# Nanobody designs against a Pseudonocardia PucR protein

The target is a PucR C-terminal helix-turn-helix domain-containing protein from Pseudonocardia, possibly one domain of it.

Target sequence: MLLALLGHERLGGFADAVLGPCDADPRGPELLRAVAAFVEHNGHWEATATALGVHRHTVRNRITAAEQVSGRRLSAAQDRHELWLALQARDLGRAGTDGVSPGGNGADRL

Starting nanobody, numbered sequentially: QVQLQESGGGLVQAGGSLRLSCAASERLDGIYAVGWFRQAPGREREFLAQISWITGRTYYAESVKDRTTISRDNAKNTVYLEMNNLNADDTGIYFCAAATRSGGVRVSEYDYWGQGTQVTVSS

The two are predicted to dock like this:
């Protein structure tokens, strides 16, 4: 993956800059789960709702809230890509910690 | 306030397996990750495994990766740890913990801790 070439400090700084507004919000983990699923399902609302186990309008509300909090638009390709890259950068940061390796998806739904 | 309770510990024969559960008192909607740690007598707590509550991805300490599985059941608010091929070095108190921050795998990054469950591996 291209991100693996950037080193852990740069990856962490990028992820914090992009996702930090969500982290500061009390709903942060919930909003980030919705963003992650939305991006991983290519912006398809029904597939995202199924993956999260919630109704489509709940996904829409969470995505709207994430946009308001982050100042980003998930209808815009650049914003989607940066959000996705930031989420991947956090995953790579965990895997880059000394003596820690990724396993894979937990085989469970978000 | 989230309370975590481990179960499934006890005496296990060398070469055997452990299967631990970590039950949460409420939904884990406000957390970023759940991890398993262990503490051998006289040693510091060491990281074993983590599952991200954001993406569902799993991470393992390299020393146990080949014999360890972390998983979750969101409907039951429960996280599991399975570890096979146990040996005496696996004896210790096993803890689950939850992080409320986007965290790595260090003890200091976890905010809620269970009381722990003892696992003893007999030779």
């Amino acid at each position: 993956m291209l991100l693996a070439l950037l080193g852990h400090e740069r990856l962490g700084g990028f992820a914090d800059a992009v996702l930090g507004p969500c982290d500061a919000d009390p709903r942060g983990p919930e909003l980030l789960r919705a963003v992650a699923a939305f991006v991983e399902h290519n912006g398809h609302w029904e597939a995202t709702a199924t993956a999260l186990g919630v109704h489509r309008h709940t996904v829409r509300n969470r995505i709207t809230a994430a946009e308001q909090v982050s100042g980003r638009r998930l209808s815009a390709a650049q914003d989607r890509h940066e959000l996705w890259l930031a989420l991947q950068a956090r995953d790579l940061g965990r895997a880059g910690t000394d003596g820690v390796s990724p396993g894979g998806n937990g085989a469970d739904r978000l | 306030q989230v309370q975590l309770q481990e179960s499934g510990g006890g005496l296990v024969q060398a070469g055997g397996s452990l299967r631990l559960s970590c039950a949460a008192s409420e939904r884990l909607d406000g957390i970023y990750a759940v991890g398993w740690f262990r503490q051998a007598p006289g040693r510091e707590r060491e990281f074993l495994a983590q599952i991200s509550w954001i993406t569902g991805r799993t991470y393992y300490a390299e020393s146990v990766k080949d014999r360890t599985t972390i998983s979750r059941d969101n409907a039951k608010n429960t996280v599991y740890l399975e570890m096979n091929n146990l040996n005496a070095d696996d004896t210790g108190i096993y803890f689950c913990a939850a992080a409320t921050r986007s965290g790595g795998v260090r003890v200091s990054e976890y905010d809620y801790w269970g009381q722990g469950t003892q696992v003893t591996v007999s030779s």

Every structure and outcome here reflects a computed prediction of the interface, not a laboratory measurement.

## CDR2 and its neighbouring loops

The first design makes the replacement G56L in the binder's CDR2, where glycine only grazes target N105. Judged against the starting nanobody, its predicted hold on the target is firmer. L56 packs against target R33 and D108, probably filling space that glycine leaves empty, although binder D29 loses its backbone hydrogen bond to R33. G56L is carried forward.

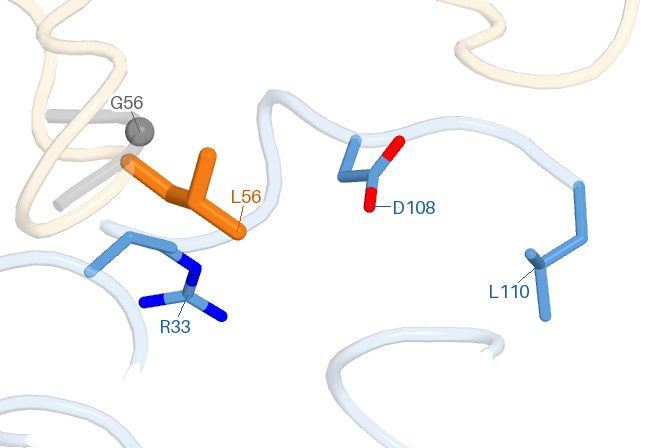
G56L beside target R33, D108 and L110, with the old side chain gray, the new one orange and target residues blue. The close-ups each come from a single predicted structure, whose polar contacts are dashed; the text follows the consensus of the predictions, so the two can differ.

The next design combines Y32K, L56F and Y59L. In CDR1, Y32 hydrogen-bonds to target D23 and rests on P29 and L32. In CDR2, L56 lies against target R33 and D108, while Y59 hydrogen-bonds to D91 and packs on D91, R94 and P102. The result is a far worse predicted binder than the best design so far, with no reliable placement on the target. Removing both tyrosines may cost too much, but no single replacement can be blamed.

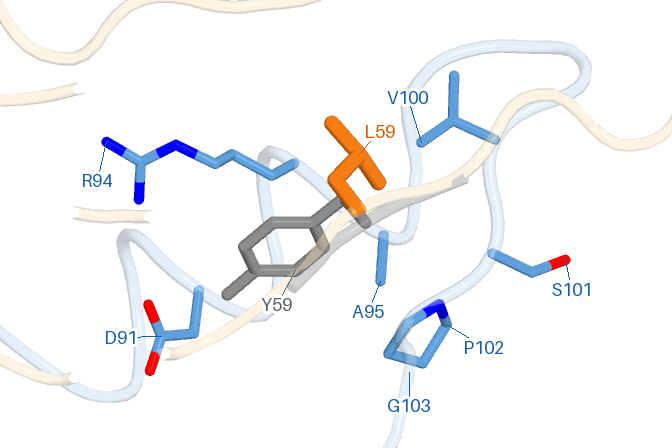
Y59L, laid onto the earlier design's pose, near target D91, R94 and P102.

S102N and V107A both fall in CDR3, where S102 brushes target D23 and R90 and V107 has no steady partner. The complex is predicted to bind more tightly than the best design so far. N102 packs on target R90 and hydrogen-bonds to R94, while A107 stays out of contact. The longer reach of asparagine is a plausible reason, though the replacements are not separated. Both are kept.

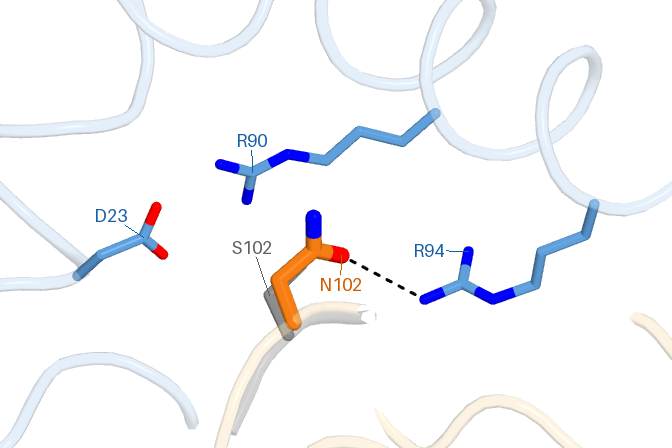
S102N with target D23, R90 and R94.

I31V, W53D and T58I come together. Binder I31 and W53 lightly touch target P29 and R33 respectively, and T58 pairs its backbone with target G103 and packs on A107. With these in place, predicted binding falls sharply. D53 forms a salt bridge with target R33, I58 pairs with the backbone of target G103 and G104, and V31 remains peripheral. However, binder I54 loses its backbone bond to R33, and L56 shifts from R33 and D108 toward G106 and A107. The new contacts apparently do not repay this rearrangement.

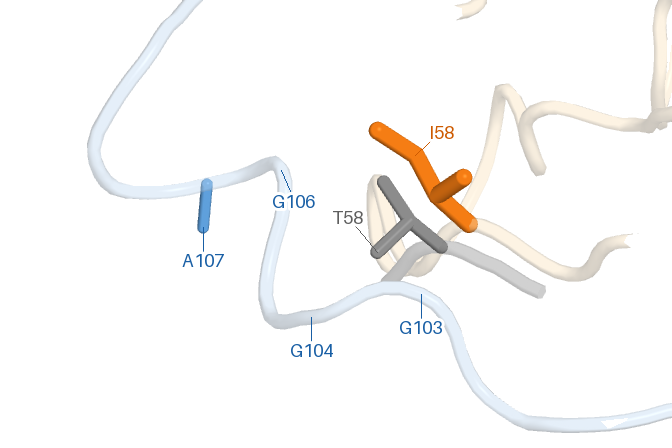
T58I beside target G103, G104, G106 and A107.

## CDR1 and CDR2 along the target helices

G30Y changes a CDR1 glycine that grazes target P29, and L56G removes the leucine lying on target R33 and D108. The predicted hold is looser than that of the best design so far. Y30 gains nothing, G56 has no steady contact, and binder I54 loses its backbone bond to R33 as D29 regains one. This fits the earlier benefit of leucine, though Y30 may share the cost.

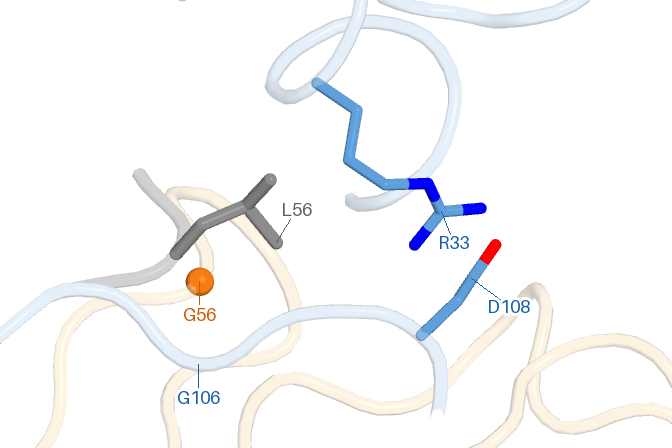
L56G near target R33, G106 and D108.

Another design joins Y32L, T55W and G104S. Binder Y32 contacts target D23, P29 and L32, T55 hydrogen-bonds to and packs on target D91, and the binder's G104 has no regular partner. The combination gives a much worse predicted binder that finds no dependable pose. Leucine cannot supply the tyrosine's hydrogen bond, and tryptophan may be too large for the space beside D91.

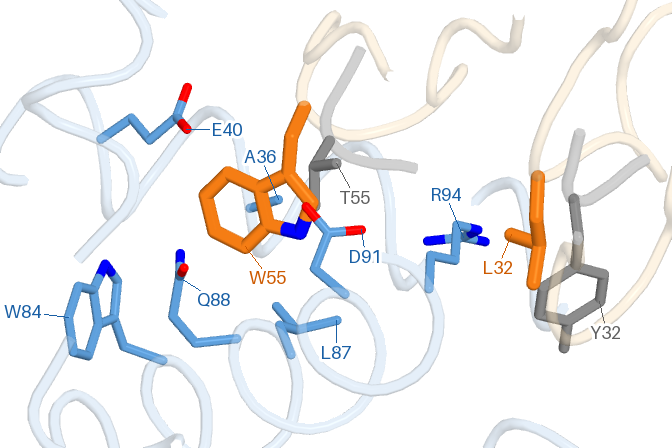
T55W and Y32L, with target residues including A36, L87, Q88 and D91.

G30S alone alters the glycine at the edge of target P29. This variant is expected to bind less tightly than the best design so far. Serine still only grazes P29. Elsewhere, binder V105 gains packing on target R94, but L56 leaves D108 and binder R72 loses its backbone pairing with target A107. Glycine may permit a loop shape that side chains disturb.

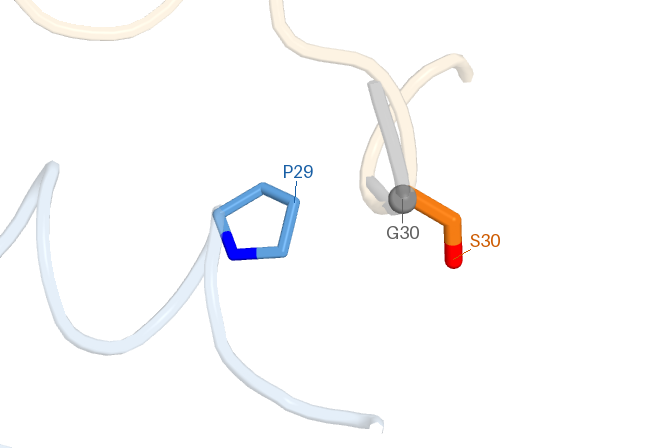
G30S next to target P29.

R57Y, Y59H and N102K all face the helix carrying target D91. Binder R57 forms a salt bridge with D91 and a hydrogen bond to Q88. Y59 bonds to D91 and packs on it, R94, A95 and P102, and N102 contacts target R90 and R94. Predicted binding drops steeply, and no convincing pose emerges. Lysine could be repelled by the two arginines, and histidine may cover the Y59 patch poorly, but their effects cannot be separated.

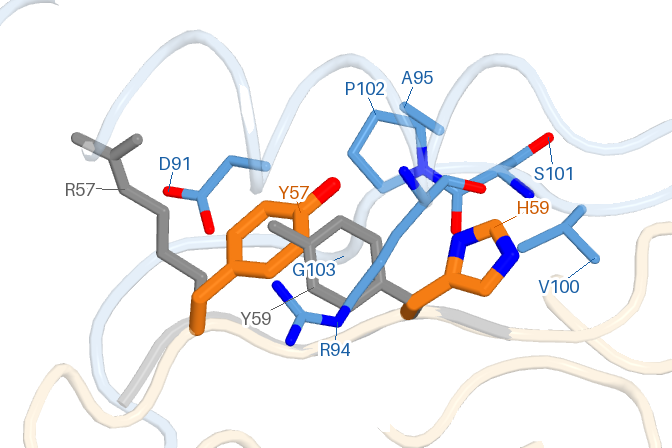
Y59H and R57Y, laid onto the earlier design's pose, near target D91, R94, A95 and P102.

Y32T, I54T and L56F change neighbouring contacts. Binder Y32 and I54 both pack on target P29 and L32, with Y32 also bonding to D23 and the I54 backbone to R33. L56 rests on target R33 and D108. The modelled hold is far looser than that of the best design so far, and the nanobody has no settled position. Two small, polar threonines probably cover P29 and L32 poorly.

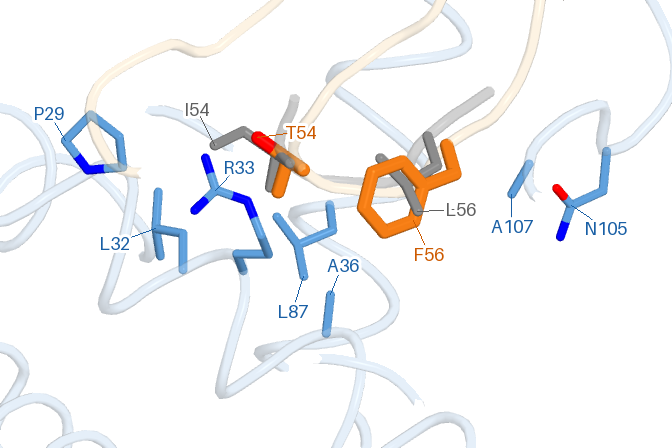
I54T and L56F, with target residues including P29, L32, R33 and A107.

G30L and I54L put leucines in place of the glycine grazing target P29 and the isoleucine packed on P29 and L32. The pair makes a far worse predicted binder, again without a reliable pose. Leucine is as hydrophobic as isoleucine but branches differently, so shape may matter at 54. The loss of G30, already unfavorable alone, could also contribute.

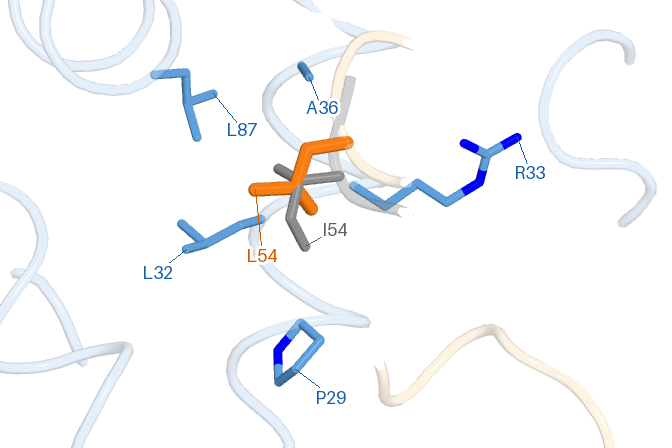
I54L near target P29, L32, R33, A36 and L87.

## CDR3 and other positions around the interface

G103E replaces the CDR3 glycine whose backbone hydrogen-bonds to target R94. The complex is predicted to bind less tightly than the best design so far. E103 keeps that bond and adds packing and a salt bridge with R94, but it sits close to the negatively charged target D91. Binder N102 also loses its contacts with R90 and R94. Repulsion and displacement of the neighbour likely outweigh the salt bridge.

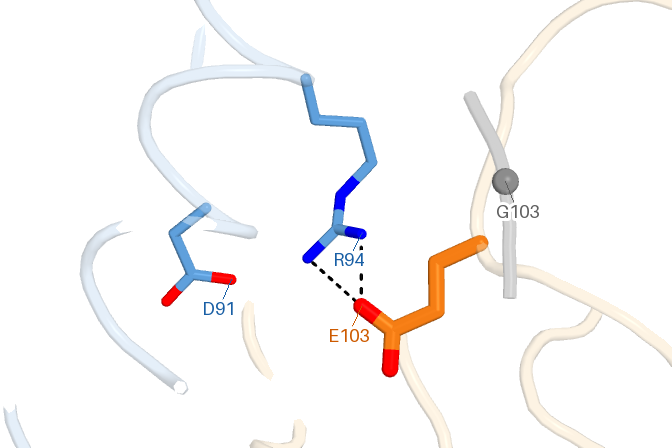
G103E with target D91 and R94.

V34M changes a CDR1 residue with no steady target contact. Predicted binding stays about level. Methionine makes no lasting contact either, which probably explains the indifference, and valine is retained.

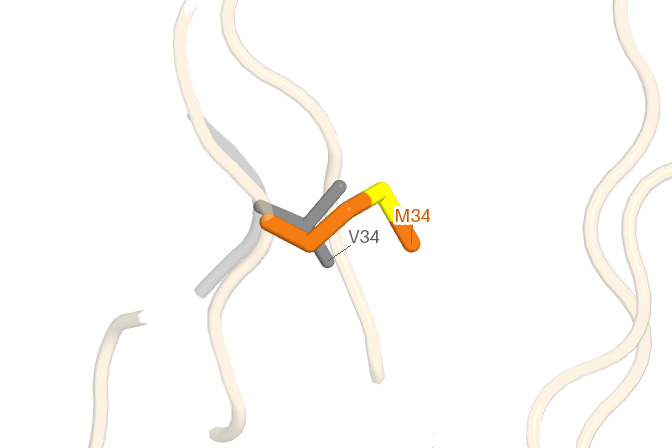
V34M, with no target residue close enough to be drawn.

D29R removes a binder aspartate near the like-charged target E30, and L56V shortens the leucine on target R33 and D108. Compared with the best design so far, the predicted hold is much looser. R29 finds no partner, and V56 turns to target G106 and A107. Binder Y32 loses its packing on target L32, and Y59 its packing on A95. Valine may be too short to reach R33, though the charge reversal could also be responsible.

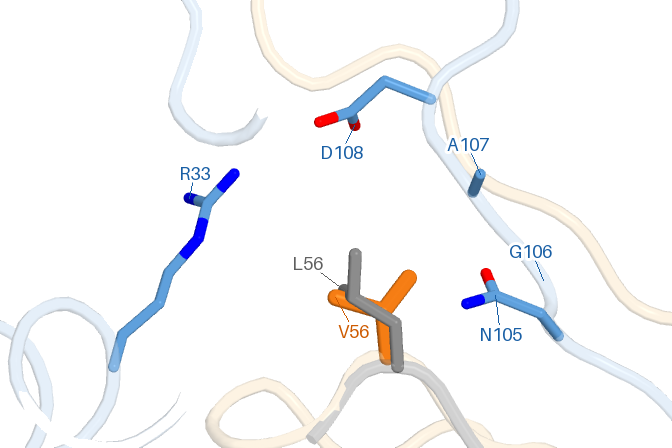
L56V beside target R33, G106, A107 and D108.

I54P replaces the isoleucine that packs on target P29 and L32 and bonds to R33 through its backbone. This is a far worse predicted binder, with no trustworthy pose. Proline restricts the backbone, lacks an amide hydrogen and offers a different packing surface. Together with the threonine and leucine variants, it suggests a close fit for isoleucine.

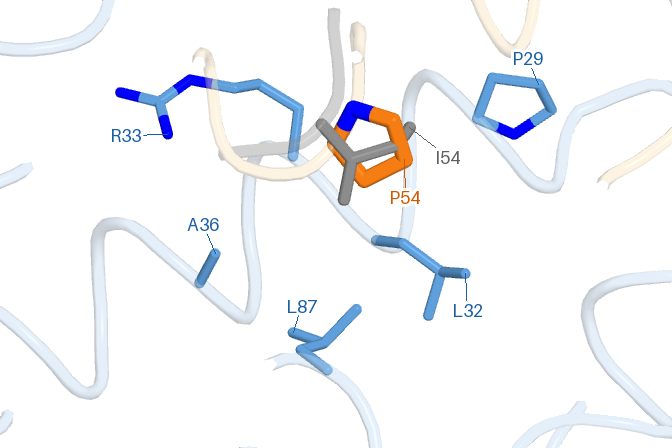
I54P near target P29, L32 and R33.

G104V adds a side chain to a CDR3 glycine that has no steady target partner. The variant is computed to bind less tightly than the best design so far. Valine gains no contact, and the adjacent binder G103 loses its backbone bond to target R94. The glycine probably lets the loop adopt the shape that bond requires.

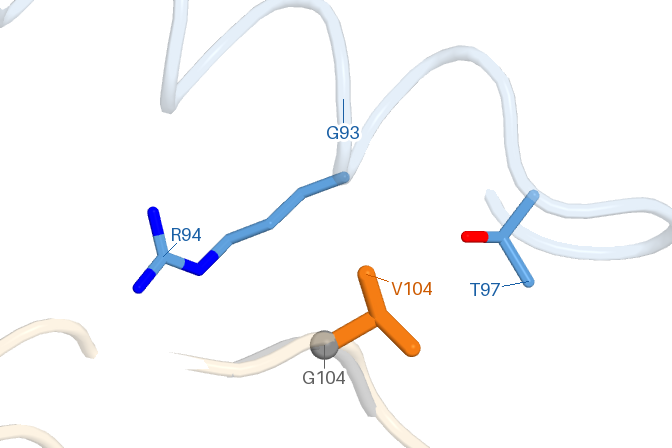
G104V near target G93, R94 and T97.

## The face around target D91

R57Q, Y59M and E109D are made together. Binder R57 has its salt bridge to target D91 and hydrogen bond to Q88. Y59 bonds to D91 and packs on D91, R94, A95 and P102, while E109 in CDR3 has no steady contact. With these replacements, predicted binding rises.

Q57 still packs on D91 and now hydrogen-bonds to the backbone of target G103. M59 keeps the tyrosine's packing partners and adds target V100, and D109 stays out of contact. L56 trades its contact with target D108 for backbone pairing with G106, and N102 loses its bond to R94. Flexible methionine and neutral glutamine may fit better between the helix and the following strand, although neither is tested alone. All three replacements are carried forward.

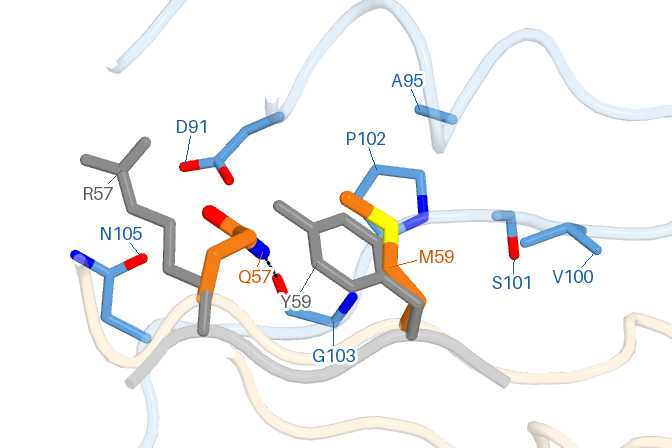
Y59M and R57Q, with target residues including D91, A95, V100, P102 and G103.

Q57R and N102S restore two starting residues. Q57 contacts target D91 and the G103 backbone, and N102 packs on target R90. The predicted hold is looser than that of the best design so far. R57 regains its salt bridge to D91 and bond to Q88, and S102 hydrogen-bonds to R90, but M59 no longer packs on D91. Arginine may compete with methionine there, though the serine could also account for the decline.

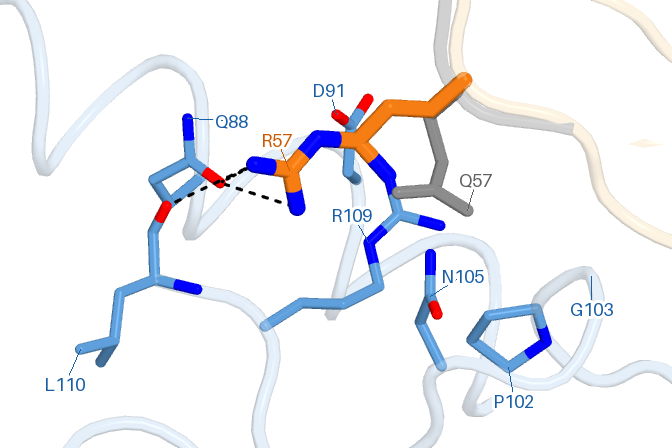
Q57R with target residues including Q88, D91 and G103.

L56G, Q57R and N102Y replace the leucine on target R33 and G106, the glutamine at target D91 and G103, and the asparagine on target R90. The outcome is a much worse predicted binder. G56 keeps only the backbone pairing with G106, R57 forms a salt bridge with D91, and Y102 packs on R90. Binder T55 and M59 lose their packing on D91, and I54 its bond to R33. These losses across CDR2 likely outweigh the gains, which include a salt bridge from binder D29 to R33.

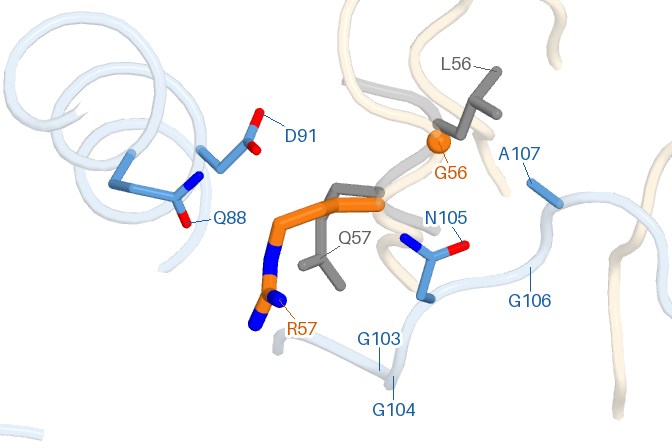
Q57R and L56G, with target residues including Q88, D91, G103 and G106.

S52M enlarges a CDR2 serine that lightly touches target D91 and R94. The complex is predicted to bind far less tightly than the best design so far and has no reliable pose. The light contact probably marks a confined space that methionine overfills.

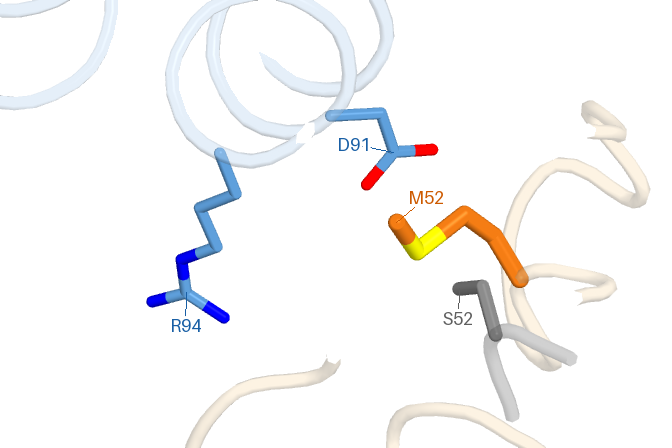
S52M beside target D91 and R94.

## What the target wants from a binder

The best design overall carries G56L, R57Q, Y59M, S102N, V107A and E109D. Its interface is modelled with confidence, and it is predicted to bind far better than the starting nanobody.

Final sequence: QVQLQESGGGLVQAGGSLRLSCAASERLDGIYAVGWFRQAPGREREFLAQISWITLQTMYAESVKDRTTISRDNAKNTVYLEMNNLNADDTGIYFCAAATRNGGVRASDYDYWGQGTQVTVSS

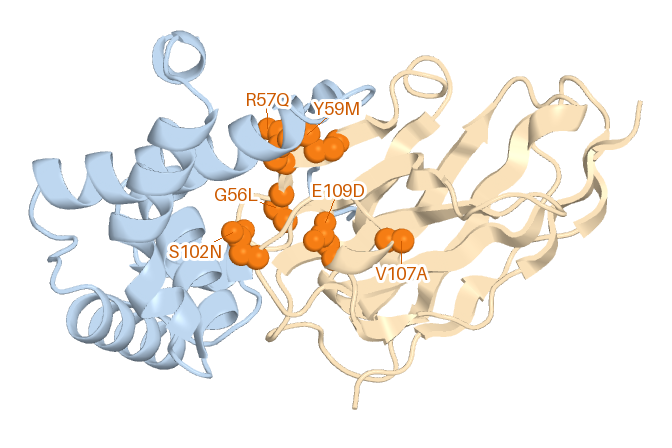
The final complex, with the target pale blue, the binder pale orange and side chains that differ from the start as orange spheres.

At target P29, L32 and R33, the predictions favor hydrophobic cover from binder Y32, I54 and L56, with the tyrosine also bonding to D23. The gain from leucine at 56 and the loss from proline at 54 are each shown by a single replacement, whereas Y32 is only changed in combinations.

Around target R90, D91 and R94, they favor small polar residues at binder 52 and 55, glutamine at 57 together with methionine at 59, and asparagine at 102. Binder Q50 and the backbone of binder G103 hydrogen-bond to R94. The target's tail, from G99 to R109, is held by backbone pairing with binder L56, T58, Y60, E62 and R72, and R72 adds a salt bridge to D108.

The predictions disfavor bulk at binder 52, proline at 54 and the side chains tried in place of the binder's glycines 30, 103 and 104. They also caution against adding a salt bridge at the expense of neighbouring contacts, since the designs that introduce one through binder 53, 57 or 103 are all predicted to bind more weakly.